This site asks a binder to solve two chemical problems together: covering exposed aromatic and aliphatic side chains, and accommodating the charged and polar groups scattered among them. The target is the small subunit of nitrite reductase (NAD(P)H) from Glutamicibacter, or possibly one domain of it, and the binder is an 85-residue minibinder. All structures and binding effects described here are computed, with none measured.

Target sequence: MSPFHHDSMVAEPVSEIPANNLDLLCRYSELDPDWGEAIWHPDGQMAIFRTPWNDLHLTTQRCPSTGANVMARGILGDATIDGQRVETIACPLHKEVYRLDTGANLAGTGASLAVYDVRVVGDWLYLGPRR

Starting binder: QKPPYIFRNSFELMLEELEQLLEFAREKNLPPAVELLEALAKEIEGRPPDDTRAERPEMKRKIRDLIRKLFDEDDRRELFPRRRQ

Computed backbone of the complex, before any changes:
């Protein structure tokens, strides 16, 4: 009974995260500013962002208009909305812009980007509830 | 607490992201964008995770700037030179 283990032994590191304990994302100290990282999750890939202003945001990786898992490669920015600065992410494909606090599309139409709370315990970051 | 997962998956997932950007560029018939994205994917594929932290911010800035230009119609004119001036 050896064929399984030596024919299909390419068990990718994805199997290192138990399915029933997927709240752990990464360490804050491992994130670079002005950059997004894609994170595997069984319900769909997620994207975590550390903005140039050192705020954290967690979203789905899935672009709402195309379905492509590309949001981690999006362009971080900001916008002034009702006199307040709001941090944003633009999808790299069609440059649709979403506010990172709510996920709403700034054009006022189209589907919203799913966004989640990030729970912080020391240097460790965990998946929190969907907003 | 579980060990962080980010470094193993982030490069693999980033290559998957670039493949989706490539698919988009091919669908839109943008051969220079395809060439640039293919070269970028190969450059990233050859890098070990986190071995060159000093180079990571510069590489990421280059990726961000390239992506910003590739799919914006006004910025694409710089990749396909014509009567822009």
């Amino acid at each position: 009974m050896s064929p399984f283990h030596h024919d299909s032994m390419v068990a990718e590191p994805v199997s290192e995260i138990p399915a029933n304990n997927l709240d752990l994302l990464c360490r804050y100290s491992e994130l670079d500013p002005d950059w997004g990282e894609a994170i595997w999750h069984p319900d769909g890939q997620m994207a975590i962002f550390r903005t140039p202003w050192n705020d954290l945001h967690l979203t789905t990786q899935r672009c709402p208009s195309t379905g492509a898992n590309v949001m981690a490669r999006g362009i971080l920015g900001d916008a002034t909305i009702d006199g307040q600065r709001v941090e944003t992410i633009a999808c790299p494909l069609h440059k649709e812009v979403y506010r990172l606090d709510t996920g709403a599309n700034l054009a006022g139409t189209g589907a919203s980007l799913a966004v989640y709370d990030v729970r912080v315990v020391g240097d460790w970051l965990y998946l929190g509830p969907r907003r | 607490q579980k060990p962080p997962y980010i470094f193993r998956n982030s490069f693999e997932l980033m290559l998957e992201e670039l493949e989706q950007l490539l698919e988009f560029a091919r669908e839109k018939n943008l051969p220079p964008a395809v060439e640039l994205l293919e070269a970028l994917a190969k450059e990233i594929e050859g890098r070990p995770p986190d071995d060159t932290r000093a180079e990571r911010p510069e590489m990421k800035r280059k990726i961000r700037d390239l992506i910003r230009k590739l799919f914006d119609e006004d910025d694409r004119r710089e990749l396909f030179p014509r009567r822009r001036q």

Each step mutates the template, meaning the best design so far, and is compared with it.

## Step 1: Glu78

What does E78K, a charge reversal in a binder loop, do?

Prediction: Affinity is essentially unchanged, and the template stays. The binder shifts, but neither glutamate nor lysine makes a lasting contact with the target, so the charge has no evident partner.

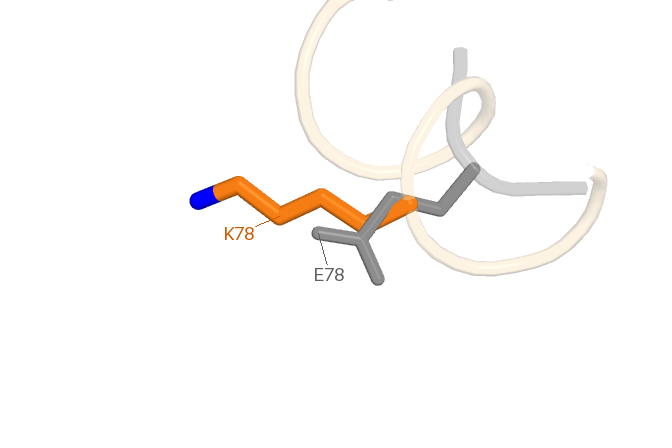
E78K, with the old binder overlaid on the new pose and no target residue near enough to draw; close-ups show old side chains in gray, new ones in orange and target residues in blue. The close-ups each come from a single predicted structure, whose polar contacts are dashed; the text counts only contacts that most of the models share.

## Step 2: Glu17 and Arg68

How does the binder fare with E17K in helix 1 and R68Y in helix 3?

Prediction: It comes out far behind, with no reliable binding pose. The binder's Glu17 normally hydrogen-bonds to target Gln61 and forms a salt bridge with target Arg73, while its Arg68 rests against target Ile75. Lysine beside Arg73 would plausibly trade attraction for repulsion, though the tyrosine may also contribute.

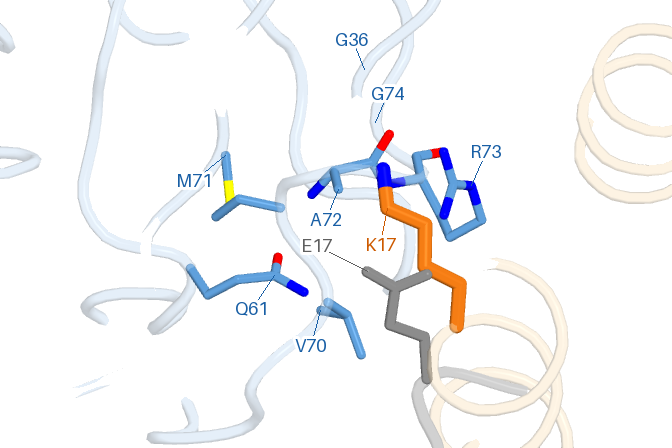
E17K overlaid on the earlier design's pose, near target Gln61, Val70 and Arg73.

## Step 3: Pro3 and Glu17

What if E17K is paired with P3K, in the binder's N-terminal loop?

Prediction: Affinity is again expected to drop sharply, and no trustworthy pose emerges. Binder Pro3 only grazes target Leu24 and Trp124, whereas Glu17 has definite polar partners. That makes the shared E17K the likelier cause, although it is not tested alone.

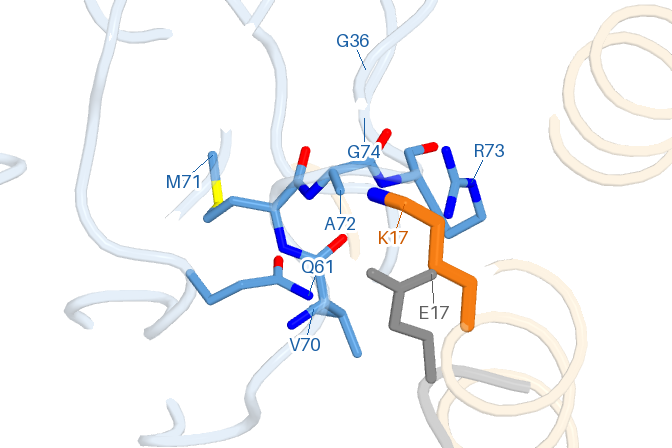
E17K placed on the earlier design's pose, with target Gln61, Ala72 and Arg73.

## Step 4: Glu12 and Glu17

What follows when E12Q and E17N replace acids with amides in helix 1?

Prediction: The variant falls far behind, and its placement is uncertain. Binder Glu12 has no stable target contact to lose. Asparagine at 17 is uncharged and a carbon shorter than glutamate, so it may fail to reach target Gln61 and Arg73.

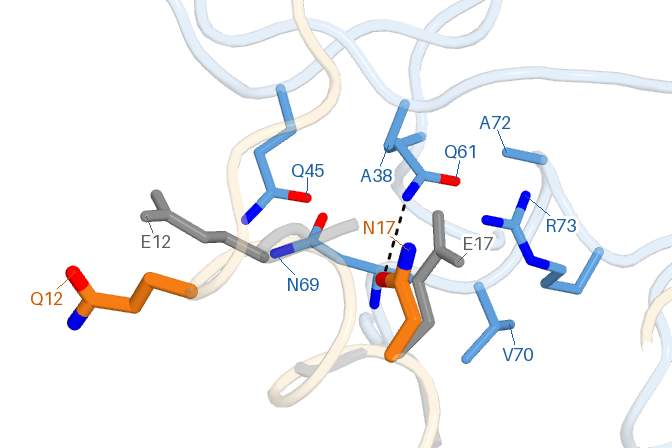
E17N and E12Q, with target Gln45, Gln61, Asn69 and Arg73.

## Step 5: Arg8

How does R8I, in the loop before helix 1, affect binding?

Prediction: Expected affinity holds level. The binder's arginine has no regular partner, while isoleucine finds a nonpolar match in target Ile39. As the pose moves, binder Tyr5 meets target Leu25 but binder Ile6 leaves target Cys26, so gains and losses may cancel.

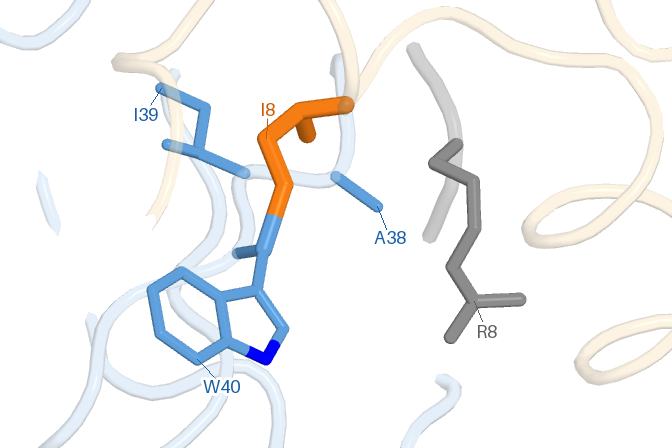
R8I beside target Ala38, Ile39 and Trp40, with the old binder overlaid on the new pose.

## Step 6: Gln1

What comes of Q1F, an aromatic ring at the binder's N-terminus?

Prediction: The two designs are about even. Glutamine makes no persistent contact, and phenylalanine lies against target Pro13 in a shifted pose. A contact at a potentially mobile chain end may be worth little.

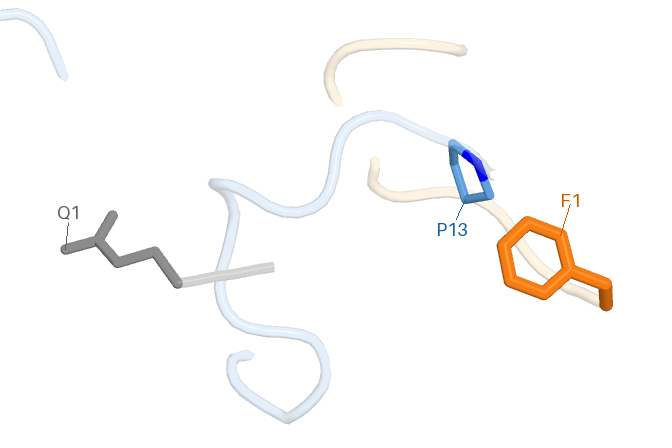
Q1F and target Pro13, with the old binder overlaid on the new pose.

## Step 7: Arg68

Does R68M, which removes a charge from helix 3, make a difference?

Prediction: Affinity barely moves. Methionine leans on target Ile75, as arginine does. The binder resettles, bringing its Asp75, Leu79 and Phe80 against target Lys95, Val97 and Ala90 respectively, while its Ile6 loses target Cys26. The extra contacts bring no net benefit.

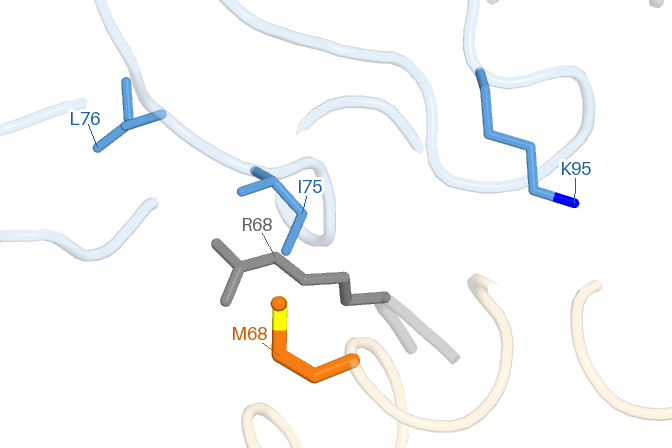
R68M with target Ile75, Leu76 and Lys95.

## Step 8: Gln1 and Tyr5

What is the effect of Q1W and Y5V together in the N-terminal loop?

Prediction: No clear change in affinity is expected. Tryptophan, like glutamine, finds no lasting partner. Binder Tyr5 only brushes target Leu25 and Trp40, whereas valine sits against Trp40, and the shifted pose adds a salt bridge from binder Lys2 to target Asp23. This loop seems to have several comparable arrangements.

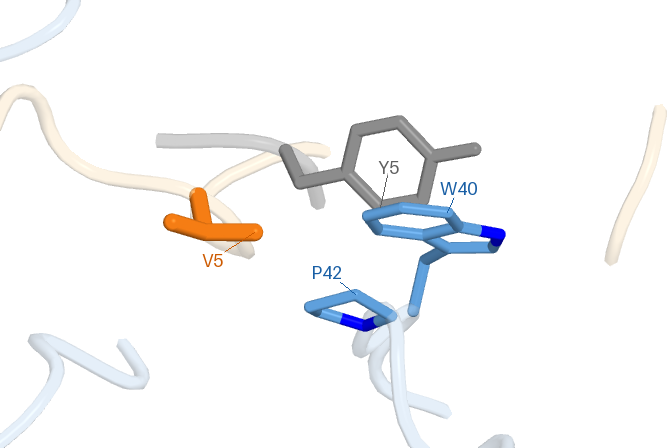
Y5V near target Trp40 and Pro42, with the old binder overlaid on the new pose.

## Step 9: Arg68

What happens when R68E reverses this helix 3 charge?

Prediction: The variant draws level with the template. The pose shifts, yet glutamate still touches target Ile75. Arginine, methionine and glutamate all perform similarly, suggesting that this contact uses the side chain's carbon stem more than its tip.

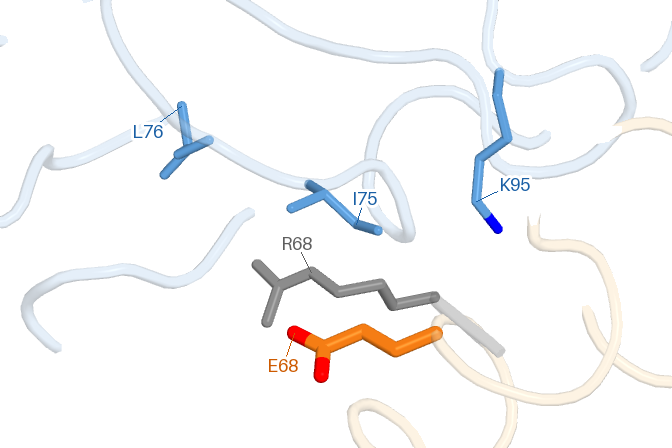
R68E with target Ile75, Leu76 and Lys95.

## Step 10: Glu17 and Asp72

How do E17Q in helix 1 and D72E in helix 3 compare with the template?

Prediction: Affinity stays about the same. Glutamine gives up the salt bridge and the bond to target Gln61, but lies along target Arg73 and hydrogen-bonds to it. Binder position 72 remains unengaged. Elsewhere, binder Ile67 meets target Ile75, and binder Phe71 gains target Ala90 and a backbone hydrogen bond to target Lys95.

Set beside the lysine and asparagine variants, this suggests that position 17 needs reach and a hydrogen-bond acceptor more than a negative charge. Every comparison, however, includes a second mutation.

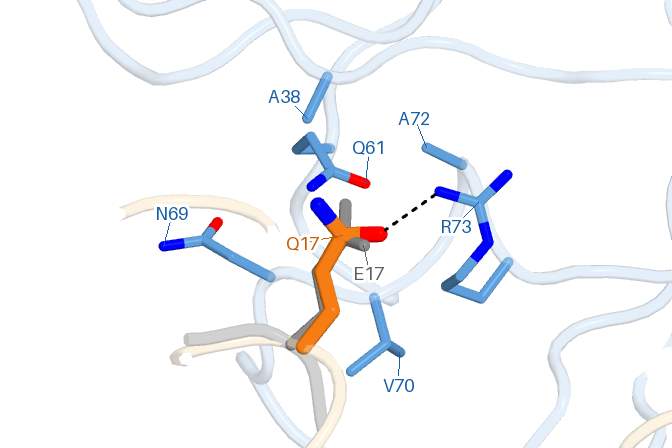
E17Q with target Gln61, Asn69, Val70 and Arg73.

## Step 11: Tyr5 and Phe24

Where do Y5H in the N-terminal loop and F24V in helix 1 leave the design?

Prediction: It is neither ahead nor behind, so the starting design remains the template. Histidine skims target Leu24 and Leu25, much as tyrosine skims Leu25 and Trp40. Valine keeps phenylalanine's contact with target Leu93 but loses His94. In the altered pose, binder Arg64 hydrogen-bonds to the backbone of target Asp34, which may compensate.

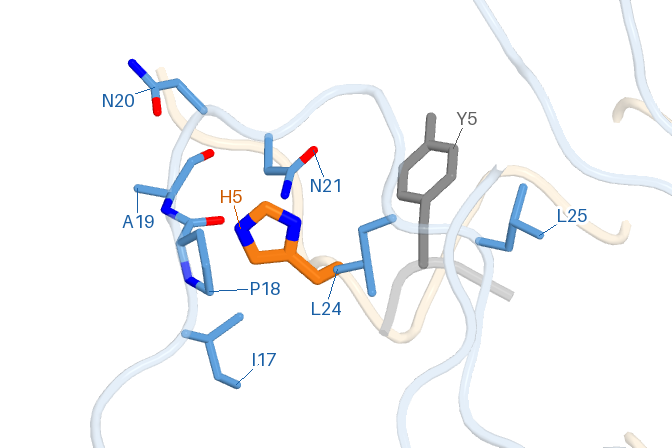
Y5H with target Asn21, Leu24 and Leu25.

## Step 12: Ser10 and Leu13

What do S10Q and L13I do in helix 1?

Prediction: The pair is expected to enhance affinity, and both mutations enter the template. Binder Ser10 has no consistent contact, but the longer glutamine hydrogen-bonds to the backbone of target Ala38. Binder Leu13 touches target Ala38, Ile39, Trp40 and Gln45, whereas isoleucine settles mainly on Trp40. The pose shifts, and binder Glu16 gains a hydrogen bond to target Asn69.

The new polar bonds may seat the helix better, but the two mutations' contributions cannot be separated.

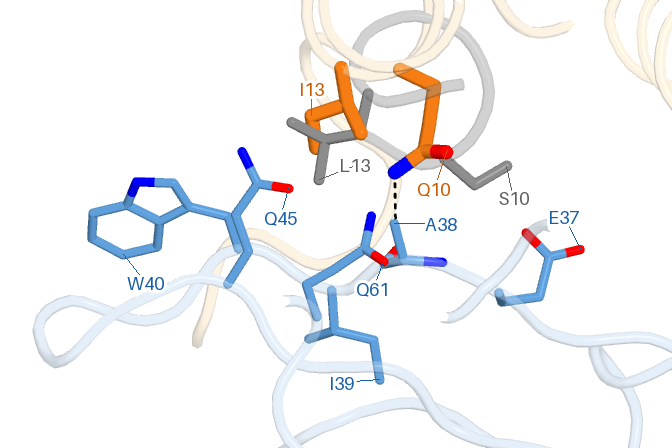
L13I and S10Q, with target Ala38, Ile39, Trp40 and Gln45.

## Step 13: Ile67

What results from I67V, which trims a carbon from a helix 3 side chain?

Prediction: Affinity rises, and Val67 is carried forward. The binder's isoleucine contacts target Arg73 and Ile75, while valine contacts Ile75 and Pro92. The smaller group may fit this nonpolar patch more comfortably as the binder shifts. The gain comes even though binder Lys60 approaches the like-charged target Arg73 and binder Leu79 leaves target Lys95.

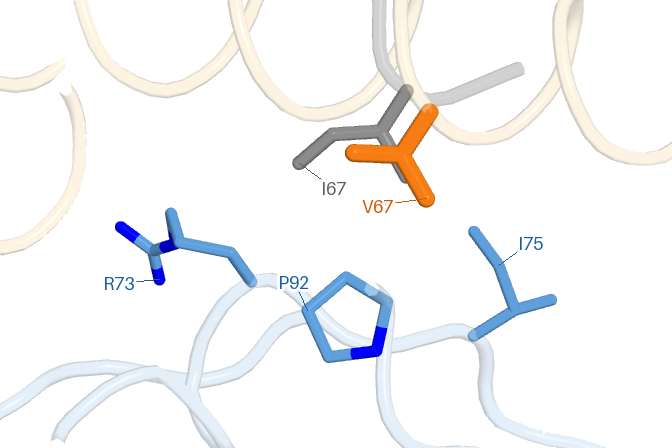
I67V with target Arg73, Ile75 and Pro92.

## Step 14: Arg82

How does the conservative swap R82K play out in the binder's C-terminal loop?

Prediction: It is expected to reduce affinity, so Arg82 stays. Arginine has only a glancing contact with target Lys95, and lysine has no steady one. The salt bridge between binder Asp75 and target Lys95 also disappears, suggesting that Arg82 helps indirectly by organizing this end of the binder.

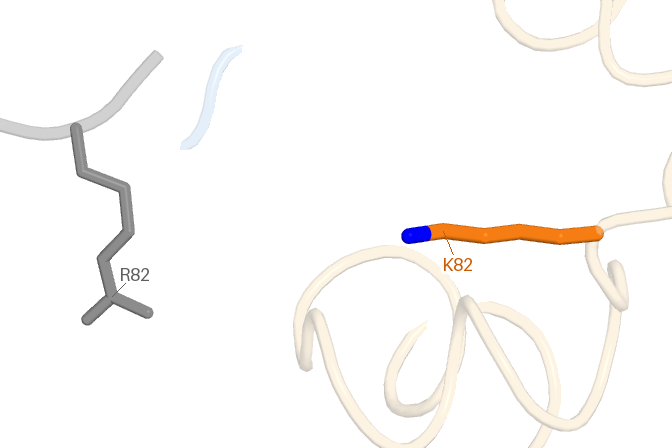
R82K, with the old binder overlaid on the new pose and no target residue near enough to draw.

## Step 15: Asn9 and Ile13

What happens with N9W just before helix 1 and I13Q within it?

Prediction: Affinity falls steeply, and neither mutation is kept. Tryptophan extends asparagine's contact with target Trp40 to Ala38 and Ile39. Glutamine replaces isoleucine's packing against target Trp40 and Gln45 with an Ala38 contact and a hydrogen bond to Gln45.

The pose changes, and binder Arg8 also leaves target Trp40. In helix 3, binder Lys60 trades target Arg73 for a salt bridge with target Asp32, and binder Ile63 meets target Trp35. Despite these gains, the bulky ring may displace helix 1, or a polar residue at 13 may cover Trp40 poorly.

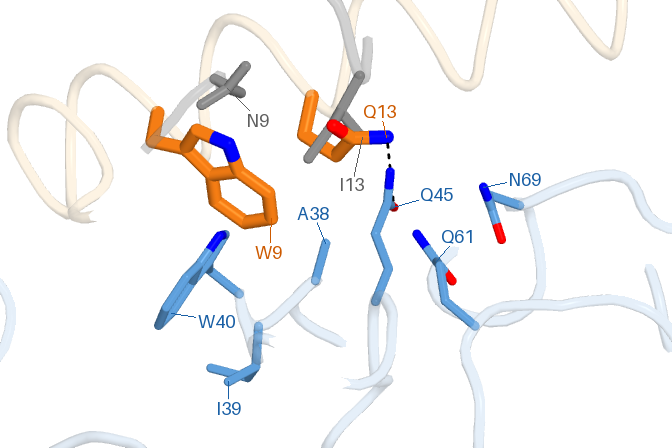
I13Q and N9W, with target Ala38, Ile39, Trp40 and Gln45.

## Step 16: Arg56

What does R56Y do in the loop before helix 3?

Prediction: The variant comes out ahead and becomes the template. Binder Arg56 makes only faint contact with target Glu37, and tyrosine holds no regular target contact. Farther away, binder Glu16 now nestles against target Asn69. The contacts do not really explain the gain, which may be indirect.

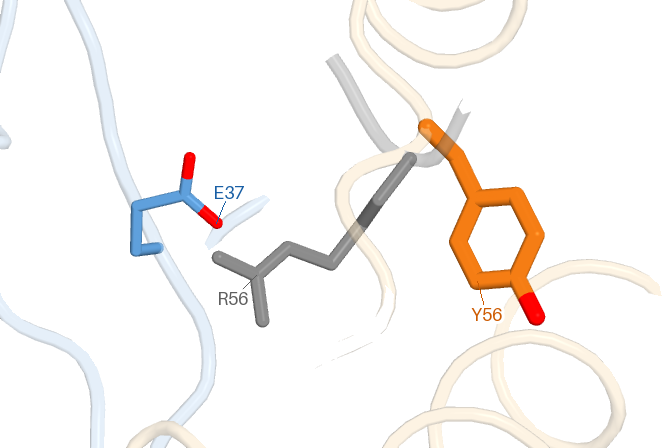
R56Y with target Glu37.

## Step 17: Ile63

How does I63V, another shortening in helix 3, turn out?

Prediction: Affinity declines, and Ile63 stays. Both side chains touch target Arg73, but with valine, binder Tyr5 loses target Asp23 and binder Glu16 loses its packing against target Asn69. Isoleucine's extra carbon may help hold the whole binder in place.

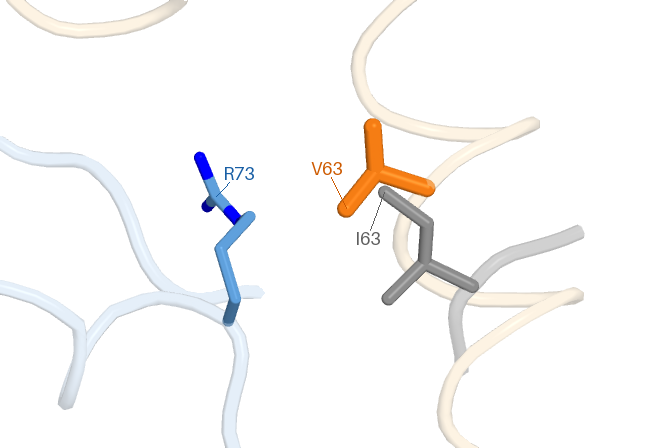
I63V with target Arg73.

## What the target asks for

The best design overall comes from step 16 and carries S10Q, L13I, R56Y and I67V. It comes out far ahead of the start in the prediction, with a confidently modelled interface.

Final binder: QKPPYIFRNQFEIMLEELEQLLEFAREKNLPPAVELLEALAKEIEGRPPDDTRAEYPEMKRKIRDLVRKLFDEDDRRELFPRRRQ

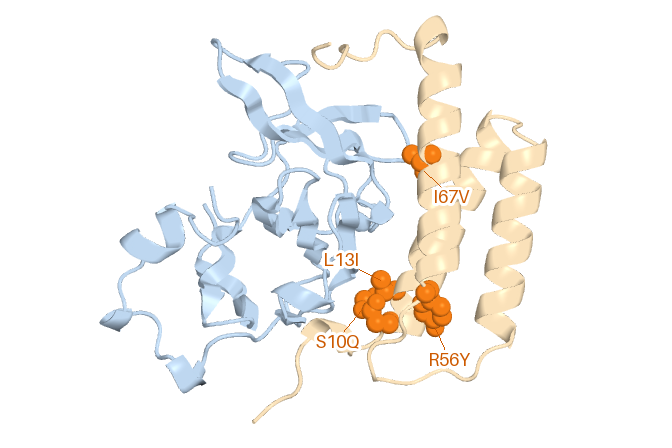
The final complex, with the target in pale blue, the binder in pale orange and side chains that differ from the start as orange spheres.

In helix 1, the predictions favor glutamate or glutamine at 17, facing target Arg73. They also favor Gln10, which reaches the backbone of target Ala38, together with nonpolar Ile13 against target Trp40. Binder Glu16 adds hydrogen bonds to target Gln45 and Asn69.

In helix 3, the preferred size depends on position: valine at 67, against target Ile75 and Pro92, but isoleucine at 63, against target Arg73. Binder Leu21, Phe24 and Phe71 cover the target's Pro92 to His94 loop. Binder Lys60, Arg64 and Asp75 pair with target Glu37, Asp34 and Lys95 respectively, and binder Tyr5 and Ile6 bond backbone to backbone with the target around Leu25. Most of these supporting residues are untested by mutation. Tyr56 and Arg82 are favored despite little direct contact, while positions 1, 8, 68 and 78 look tolerant in the starting design.

The predictions argue against lysine or asparagine at 17 and against combining Trp9 with Gln13, although each appears only in a double mutant. They also discourage valine at 63 and lysine at 82, and give no reason to assume that extra contacts alone improve a design.